The target is small ribosomal subunit protein uS8: MTMTDPIADFLTRLRNANSAYHDEVTLPHSKLKANIAEILKREGYISDYRTEDARVGKSLVVQLKYGPSRERSIAGLRRVSKPGLRVYAKSTNLPRVLGGLGVAIISTSSGLLTDRQAARQGVGGEVLAYVW

The starting antibody Fv, with VH and VL each numbered sequentially: VH: QVQLVQSGAEVKKPGSSVKVSCKASGYTSDEYAISWVRQAPGQGLEWIGGIVLGYDITNYNAKFQGRVTITVDKSTTTAYMELSSLRSEDTAVYFCARHSLFPGLEDDYVWGQGTTVTVSS VL: DIQMTQSPSSLSASVGDRVTITCKASQSIYGWLAWYQQKPGKAPKFLIYAASNRASGVPDRFSGSGSGTDFTLTISSLQPEDFATYFCQQIYSSSYTFGQGTKLEIK

A model of the two together, with the target as the first chain:
Amino acid sequence: MTMTDPIADFLTRLRNANSAYHDEVTLPHSKLKANIAEILKREGYISDYRTEDARVGKSLVVQLKYGPSRERSIAGLRRVSKPGLRVYAKSTNLPRVLGGLGVAIISTSSGLLTDRQAARQGVGGEVLAYVW
Amino acid sequence: QVQLVQSGAEVKKPGSSVKVSCKASGYTSDEYAISWVRQAPGQGLEWIGGIVLGYDITNYNAKFQGRVTITVDKSTTTAYMELSSLRSEDTAVYFCARHSLFPGLEDDYVWGQGTTVTVSS
Amino acid sequence: DIQMTQSPSSLSASVGDRVTITCKASQSIYGWLAWYQQKPGKAPKFLIYAASNRASGVPDRFSGSGSGTDFTLTISSLQPEDFATYFCQQIYSSSYTFGQGTKLEIK
Repeated sequence: MTMTDPIADFLTRLRNANSAYHDEVTLPHSKLKANIAEILKREGYISDYRTEDARVGKSLVVQLKYGPSRERSIAGLRRVSKPGLRVYAKSTNLPRVLGGLGVAIISTSSGLLTDRQAARQGVGGEVLAYVW
Repeated sequence: QVQLVQSGAEVKKPGSSVKVSCKASGYTSDEYAISWVRQAPGQGLEWIGGIVLGYDITNYNAKFQGRVTITVDKSTTTAYMELSSLRSEDTAVYFCARHSLFPGLEDDYVWGQGTTVTVSS
Repeated sequence: DIQMTQSPSSLSASVGDRVTITCKASQSIYGWLAWYQQKPGKAPKFLIYAASNRASGVPDRFSGSGSGTDFTLTISSLQPEDFATYFCQQIYSSSYTFGQGTKLEIK
């Protein structure tokens, strides 16, 4: 089957695995997905991620994160910009997710940044997703 | 139309705790948060903390960290703010506010009527 | 914590006047600033988000501007209902600090 939005698929797989309290989720690797996983790790939404060889290509394995009372570290995920309807933000009007408690993942000329990193660097870009 | 109704005025002694309630009547959803803001007599506004209704995500002003607990009871649509180890400088009107924290809904903001807490020996 | 300093602390003006209130942050908050209006004995009312965007139902005479450390709220033609205290708030850091307020009184 042809996949029209790999980022949306990634976020859906994370959401489903997180809701089911799975320890890990495995999906086809891409640089973009790995860069998203890096932001999720640095912001404390996942515990870790790794790349593994597969029968065809490579897999991305994401280790999900839960607190001692089964608190999900990821409360929610939202796909924002889509292949059929792109969403952009200027450096002067970057989105604020939950007043800064969440993050927006922004694709910029400097790579993937959070809303705070993009503000600090004075750049805007395509708003890929909200995480909270 | 959503209204926020707060519990009544309280008089407390130093060292005790107070728990203020904020009940939402009408529509609420996971996309809303309850924030708590206080105002001492003749003074400005001070943000205390907040909770996202759908996800139990809390955030506290560092000044109050360790003394404040914000919770929500979804079955009654009621948020609570409990402040412990009360001091005389905690005397203030305490407001709750329901608002959206997602882009595109920033202007959906509703305030409670305020709860006067007086801390005196 | 990021301190927010408003100027002036109070001012007197007449209906129809153009009024400007400033808010200065102790460090850059980029564009993440809000403005509130509060009348005596009432809860605050949300006016401006992200430095320059009017909240729903806020009249066109209210406008916000600025970025970085220096921000301005302007009321282009003062109306009787605009006499109130105005607060700015930064939402960049987790302290979410308010300015001390600017009281706008009728002359």

All structures and binding effects here are computer predictions, not measurements.

The first mutant is VL W32Y, in CDR-L1. The tryptophan lies against target R96, D115, R116 and A119 and hydrogen-bonds to the backbone of target L94. With tyrosine, predicted affinity decreases sharply, so the starting design remains the parent. The model cannot place this mutant reliably on the target. The smaller ring probably cannot bridge the target's loop and neighbouring helix as the indole does.

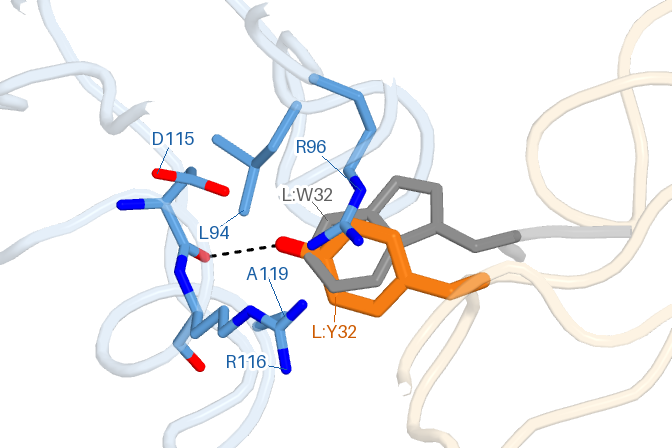
VL W32Y beside target L94, R96, D115, R116 and A119, with the old side chain gray, the new one orange and target residues blue. Dashes in these pictures mark polar contacts in a single prediction; only those that persist from model to model count as bonds in the text.

VL I91Y changes a CDR-L3 isoleucine that holds target R96 only through a backbone hydrogen bond. The mutant outperforms the parent in silico and takes its place. Tyrosine keeps that bond and adds side-chain packing against R96. Nearby, VL Y92 gains a hydrogen bond to target R116, and VL S94 meets target L101. Aromatic rings pair well with arginine's long, flat-ended side chain, which likely explains part of the gain.

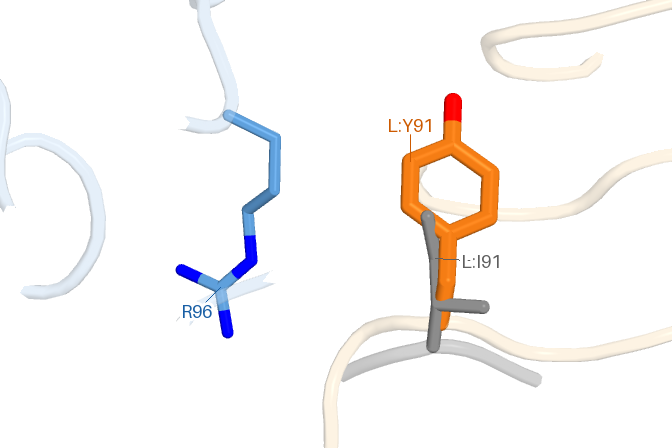
VL I91Y next to target R96.

Further along CDR-L3, VL Y96T replaces a tyrosine that rests on target G99 and hydrogen-bonds to its backbone. It ranks lower than the parent. Threonine makes no lasting contact with the target, and the hydrogen bond from VL N53 to target N93 also disappears. Although threonine has a hydroxyl too, it is presumably too short to reach the glycine.

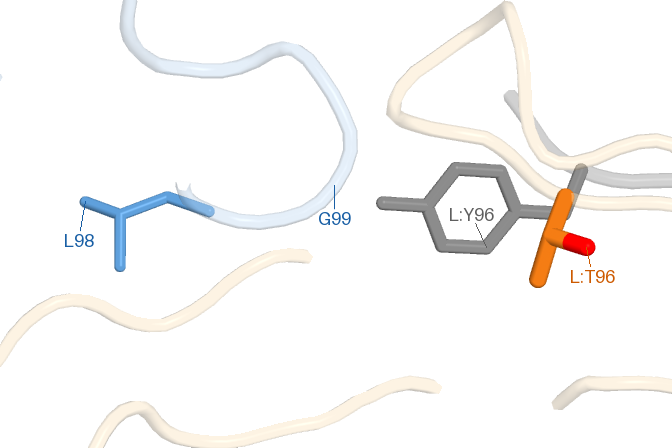
VL Y96T with target L98 and G99.

VL Y30W enlarges a CDR-L1 ring that leans on A119 and R120 in the target helix. By the model, this mutant is far less likely to bind. No dependable complex emerges, so the cause is uncertain, but the bulkier indole may not fit against the helix.

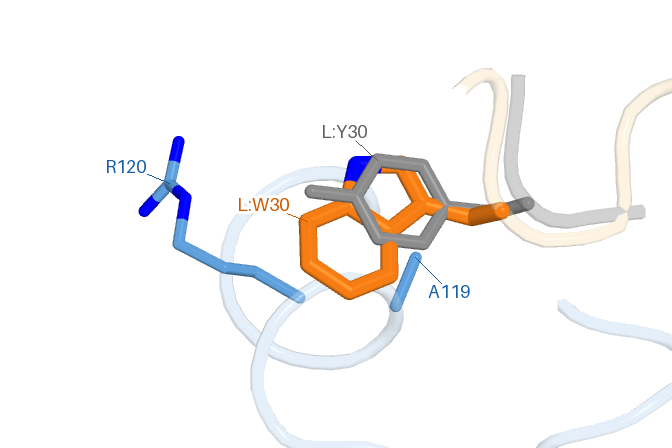
VL Y30W with target A119 and R120.

VL Y91A puts alanine in place of the tyrosine that touches target R96 with both ring and backbone. The edit is predicted to be severely damaging, and the model finds no convincing way to dock the mutant. Alanine could in principle make the same backbone hydrogen bond, which suggests that the side chain matters in its own right.

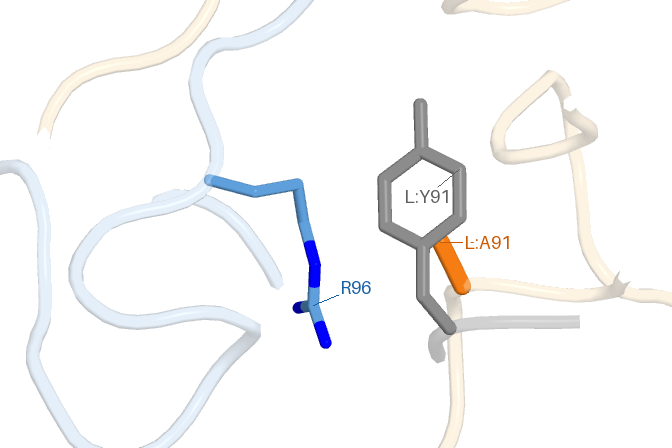
VL Y91A next to target R96.

In the same loop, VL S93W swaps a serine that only grazes target R96 and G99 for tryptophan. Predicted affinity decreases steeply. There is no trustworthy structure to inspect, but a plausible reading is that this position has little spare room, and a large ring would displace the neighbours that grip the target.

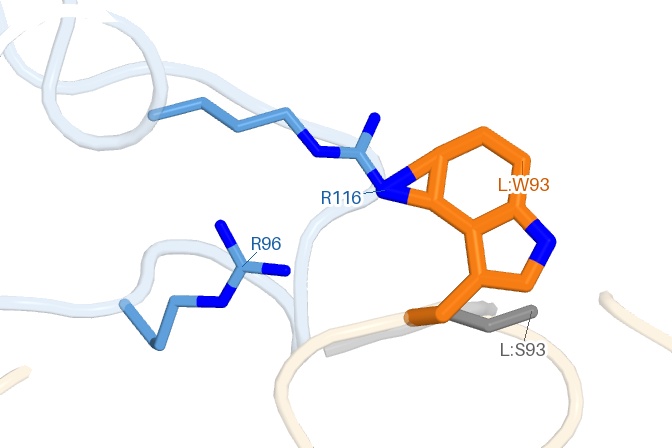
VL S93W near target R96 and R116.

VH S29F alters a CDR-H1 serine that has no consistent contact with the target. The mutant underperforms in silico. Phenylalanine finds no partner either, while over on the other chain VL Y92 loses its hydrogen bond to target R116. The effect may be indirect, since the local contacts do not explain it.

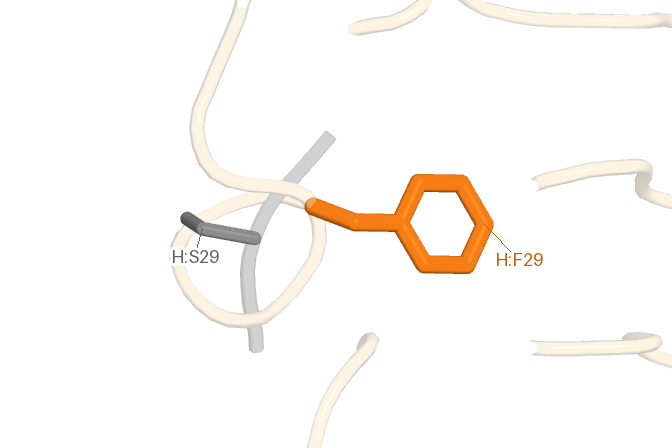
VH S29F, with no target residue close enough to draw.

VH F102W edits CDR-H3, where the phenylalanine nestles among target R78, V97, L98 and W132. This mutant ranks lower than the parent. Tryptophan keeps those partners and adds target Y130, but VL S94 loses touch with target L101. Accommodating the larger ring may shift the rest of the interface, so an extra contact need not be an advantage.

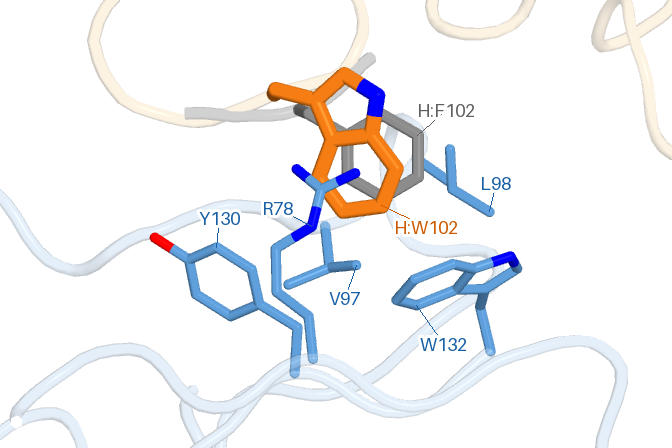
VH F102W among target R78, V97, L98, Y130 and W132.

VL Y91N exchanges the ring lying against target R96 for a small polar amide. Predicted affinity decreases. The backbone hydrogen bond to R96 survives, but the packing does not. Also gone are the hydrogen bonds from VL N53 to target N93 and from VL Y92 to target R116, along with the contact between VL S94 and target L101. Taken with isoleucine and alanine, this suggests that the ring both covers the arginine and steadies its surroundings.

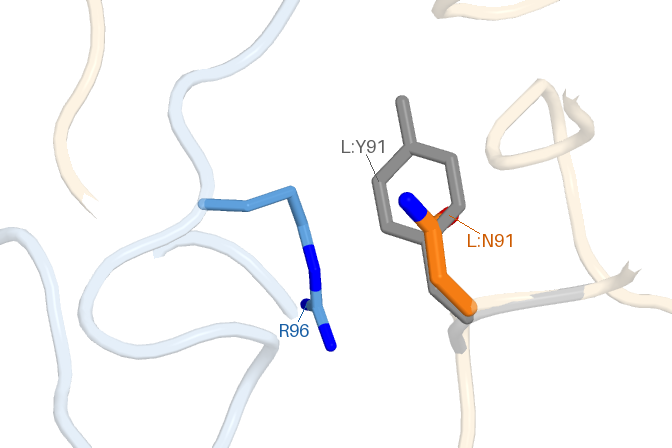
VL Y91N next to target R96.

VH F102M offers a flexible hydrophobic chain to the phenylalanine's partners, target R78, V97, L98 and W132. The mutant is less likely to bind, by the model. Methionine touches V97, Y130 and W132 but lets go of R78 and L98. Elsewhere, VH Y55 picks up target L98 and VH P103 picks up target V97, while VH N59, VL W32 and VL Y92 each give up an interaction. A rigid, flat ring seems to fill this site better.

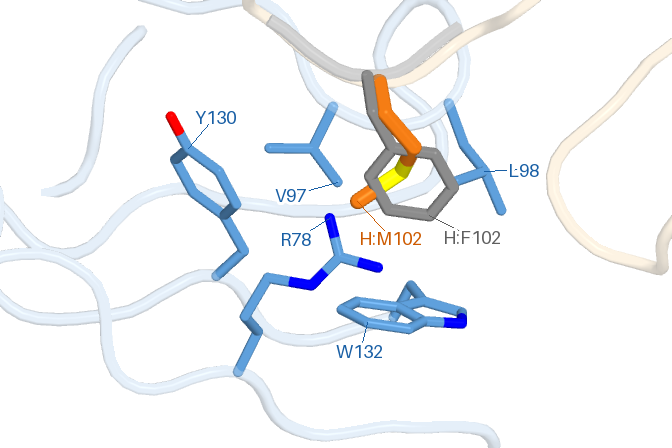
VH F102M among target R78, V97, L98, Y130 and W132.

VH F102D replaces the same ring, between target R78 and the nonpolar V97, L98 and W132, with a short acid. It ranks far lower, and no reliable binding geometry is found. A salt bridge to R78 might look possible, but the cost of losing the ring and burying a charge probably outweighs any such attraction.

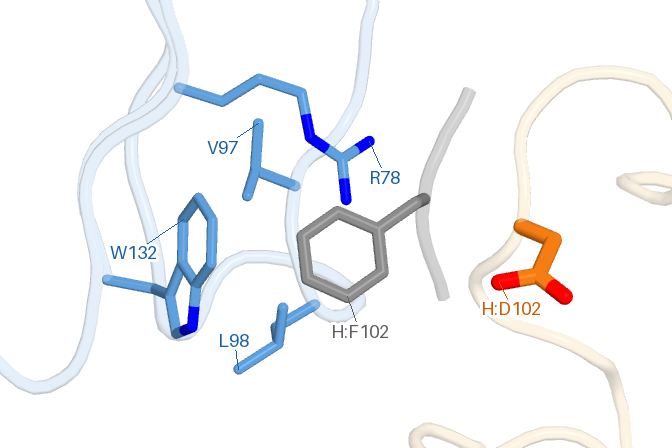
VH F102D laid onto the parent's pose, with target R78, V97, L98 and W132.

VL W32Y comes up again, now in the parent carrying VL Y91. Here the tryptophan contacts target L94, R96, D115 and A119 and hydrogen-bonds to the L94 backbone. The mutant underperforms in silico. Tyrosine stays against R96 and A119, but leaves L94 and bonds to the D115 backbone instead. VL Y92, S94 and Y96 each lose an interaction too, hinting that the tryptophan helps seat CDR-L3.

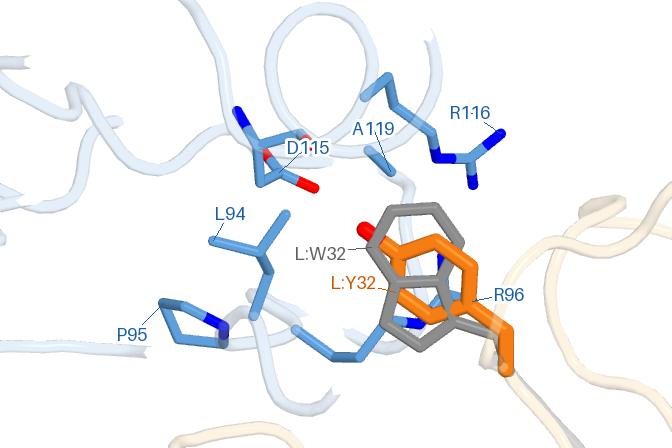
VL W32Y with target L94, P95, R96, D115, R116 and A119.

VH F102E places glutamate where the phenylalanine meets target R78, V97, L98 and W132. The edit is predicted to be highly damaging. As with aspartate, the model settles on no credible complex. The extra reach apparently does not compensate for putting a charge in a largely hydrophobic site.

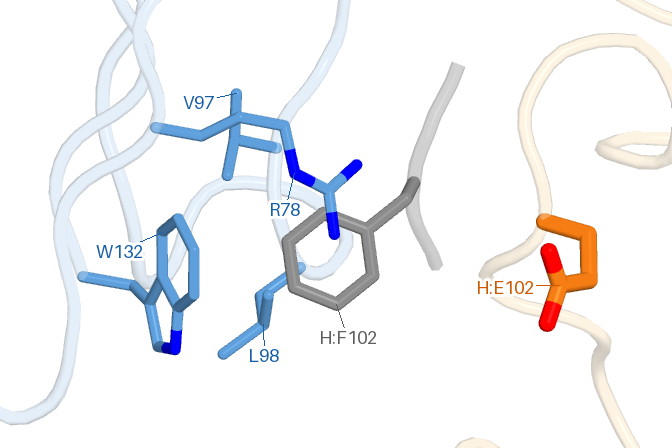
VH F102E laid onto the parent's pose, with target R78, V97, L98 and W132.

In CDR-H2, VH I57V trims one carbon from an isoleucine that just brushes target A75, L98, L101 and W132. Predicted affinity decreases, and the parent is retained. Valine has no persistent contact with the target, so even glancing coverage of this nonpolar patch may be worth something.

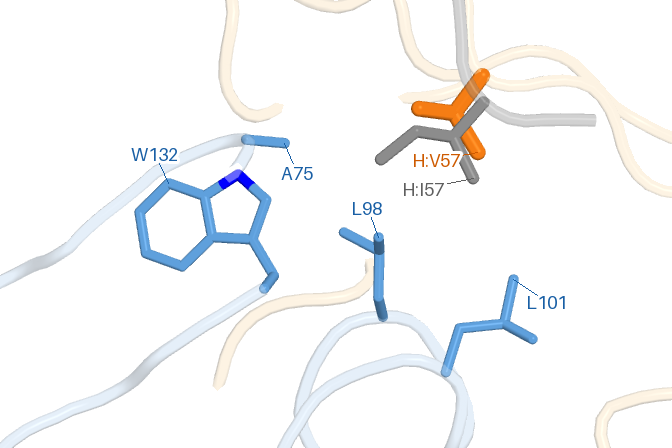
VH I57V near target A75, L98, L101 and W132.

VH L101I moves a side-chain branch in CDR-H3, where the leucine lies against target L98 and shares a backbone-to-backbone hydrogen bond with it. The mutant ranks far higher and becomes the parent, carrying VL I91Y with it. Isoleucine touches both L98 and target W132, though the backbone bond is not seen in this structure. VH F102 trades target L98 for Y130, VL Y92 settles against target R96, and VL S94 gains a backbone hydrogen bond with target G99, while VL N53 loses its bond to target N93. Branching closer to the backbone may reshape the loop's fit in a way that benefits both chains.

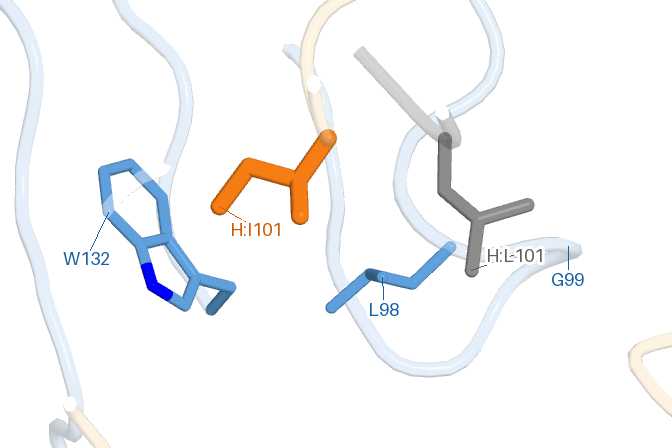
VH L101I with target L98, G99 and W132.

On this new parent, VL W32Y removes a tryptophan that spans target L94, P95, R96, D115, R116 and A119, still hydrogen-bonded to the L94 backbone. By the model, the mutant is much less likely to bind. Tyrosine hydrogen-bonds to the backbone and side chain of D115, but its packing shrinks to R96 alone, and VL S94 no longer presses against target G99. The new polar bonds appear to be a poor substitute for the indole's broad surface.

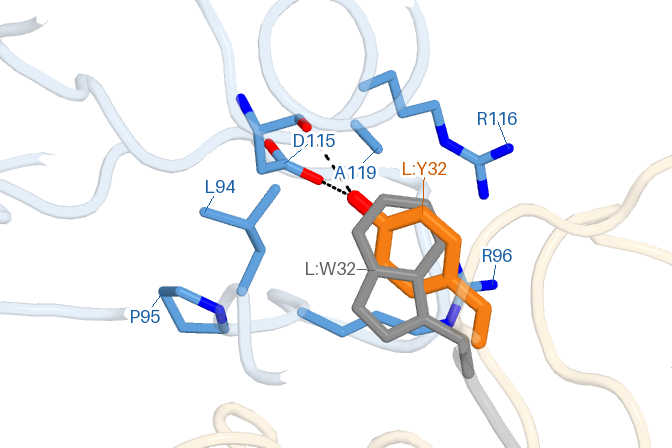
VL W32Y beside target L94, P95, R96, D115, R116 and A119.

VH P103M replaces a CDR-H3 proline that sits against target P95, R96 and Y130. Predicted affinity increases, and the edit is kept. Methionine gives up that packing but forms a backbone-to-backbone hydrogen bond with R96. Proline has no amide hydrogen to donate, so the gain may owe more to the freed backbone than to methionine itself, although no other replacement tests this.

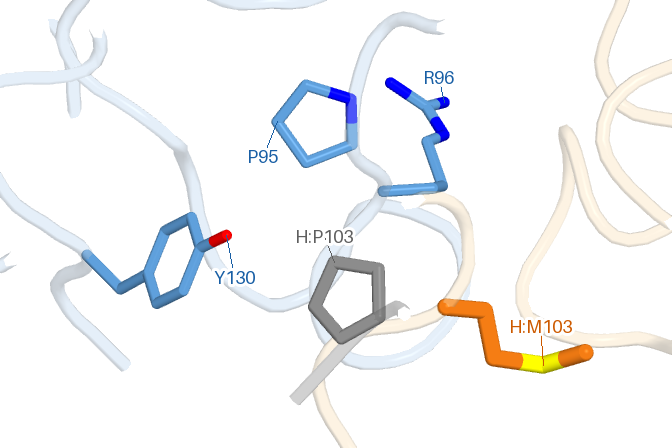
VH P103M with target P95, R96 and Y130.

The best design of the series is VL I91Y + VH L101I + VH P103M. It ranks far higher than the start, and its interface is predicted with confidence.

Its sequence is: VH: QVQLVQSGAEVKKPGSSVKVSCKASGYTSDEYAISWVRQAPGQGLEWIGGIVLGYDITNYNAKFQGRVTITVDKSTTTAYMELSSLRSEDTAVYFCARHSIFMGLEDDYVWGQGTTVTVSS VL: DIQMTQSPSSLSASVGDRVTITCKASQSIYGWLAWYQQKPGKAPKFLIYAASNRASGVPDRFSGSGSGTDFTLTISSLQPEDFATYFCQQYYSSSYTFGQGTKLEIK

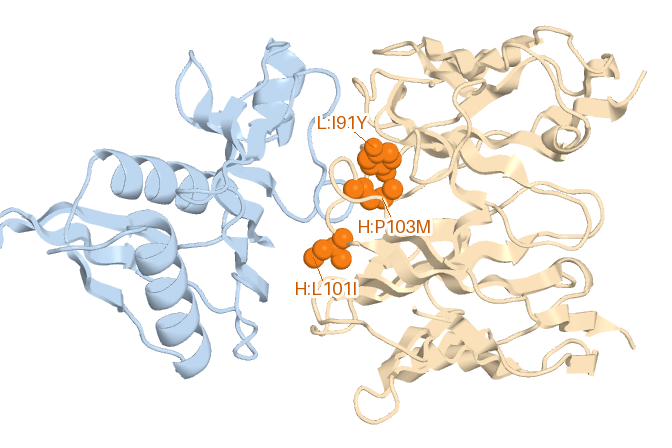
The whole final complex, with the target pale blue, the binder pale orange and the side chains that differ from the start as orange spheres.

The predictions favor a binder that grips the target loop from T92 to L101 along its backbone and covers the flanking surfaces with well-fitted side chains. On VH, that means isoleucine at 101 against target L98 and W132, phenylalanine at 102 among target R78, V97, Y130 and W132, and a residue at 103, such as methionine, whose backbone can bond to target R96. In the best design, the backbone bond between VH 101 and target L98 is present again. Around this core, VH E31 and E106 form salt bridges with target R78, while VH V52 and Y55 add hydrophobic cover.

On VL, the model prefers particular aromatics. Tryptophan at 32 bridges the target's loop and helix, and outranks tyrosine in every background tried. Tyrosines serve at 30 against target A119 and R120, at 91 and 92 around target R96, and at 96 to reach the backbone of target G99.

The predictions argue most strongly against acids at VH 102, tryptophan at VL 30 or 93, alanine at VL 91 and a smaller ring at VL 32. They also disfavor methionine or tryptophan at VH 102, asparagine at VL 91, shorter side chains at VL 96 or VH 57, and phenylalanine at VH 29. On this surface, the exact shape of a side chain seems to matter as much as its chemical class.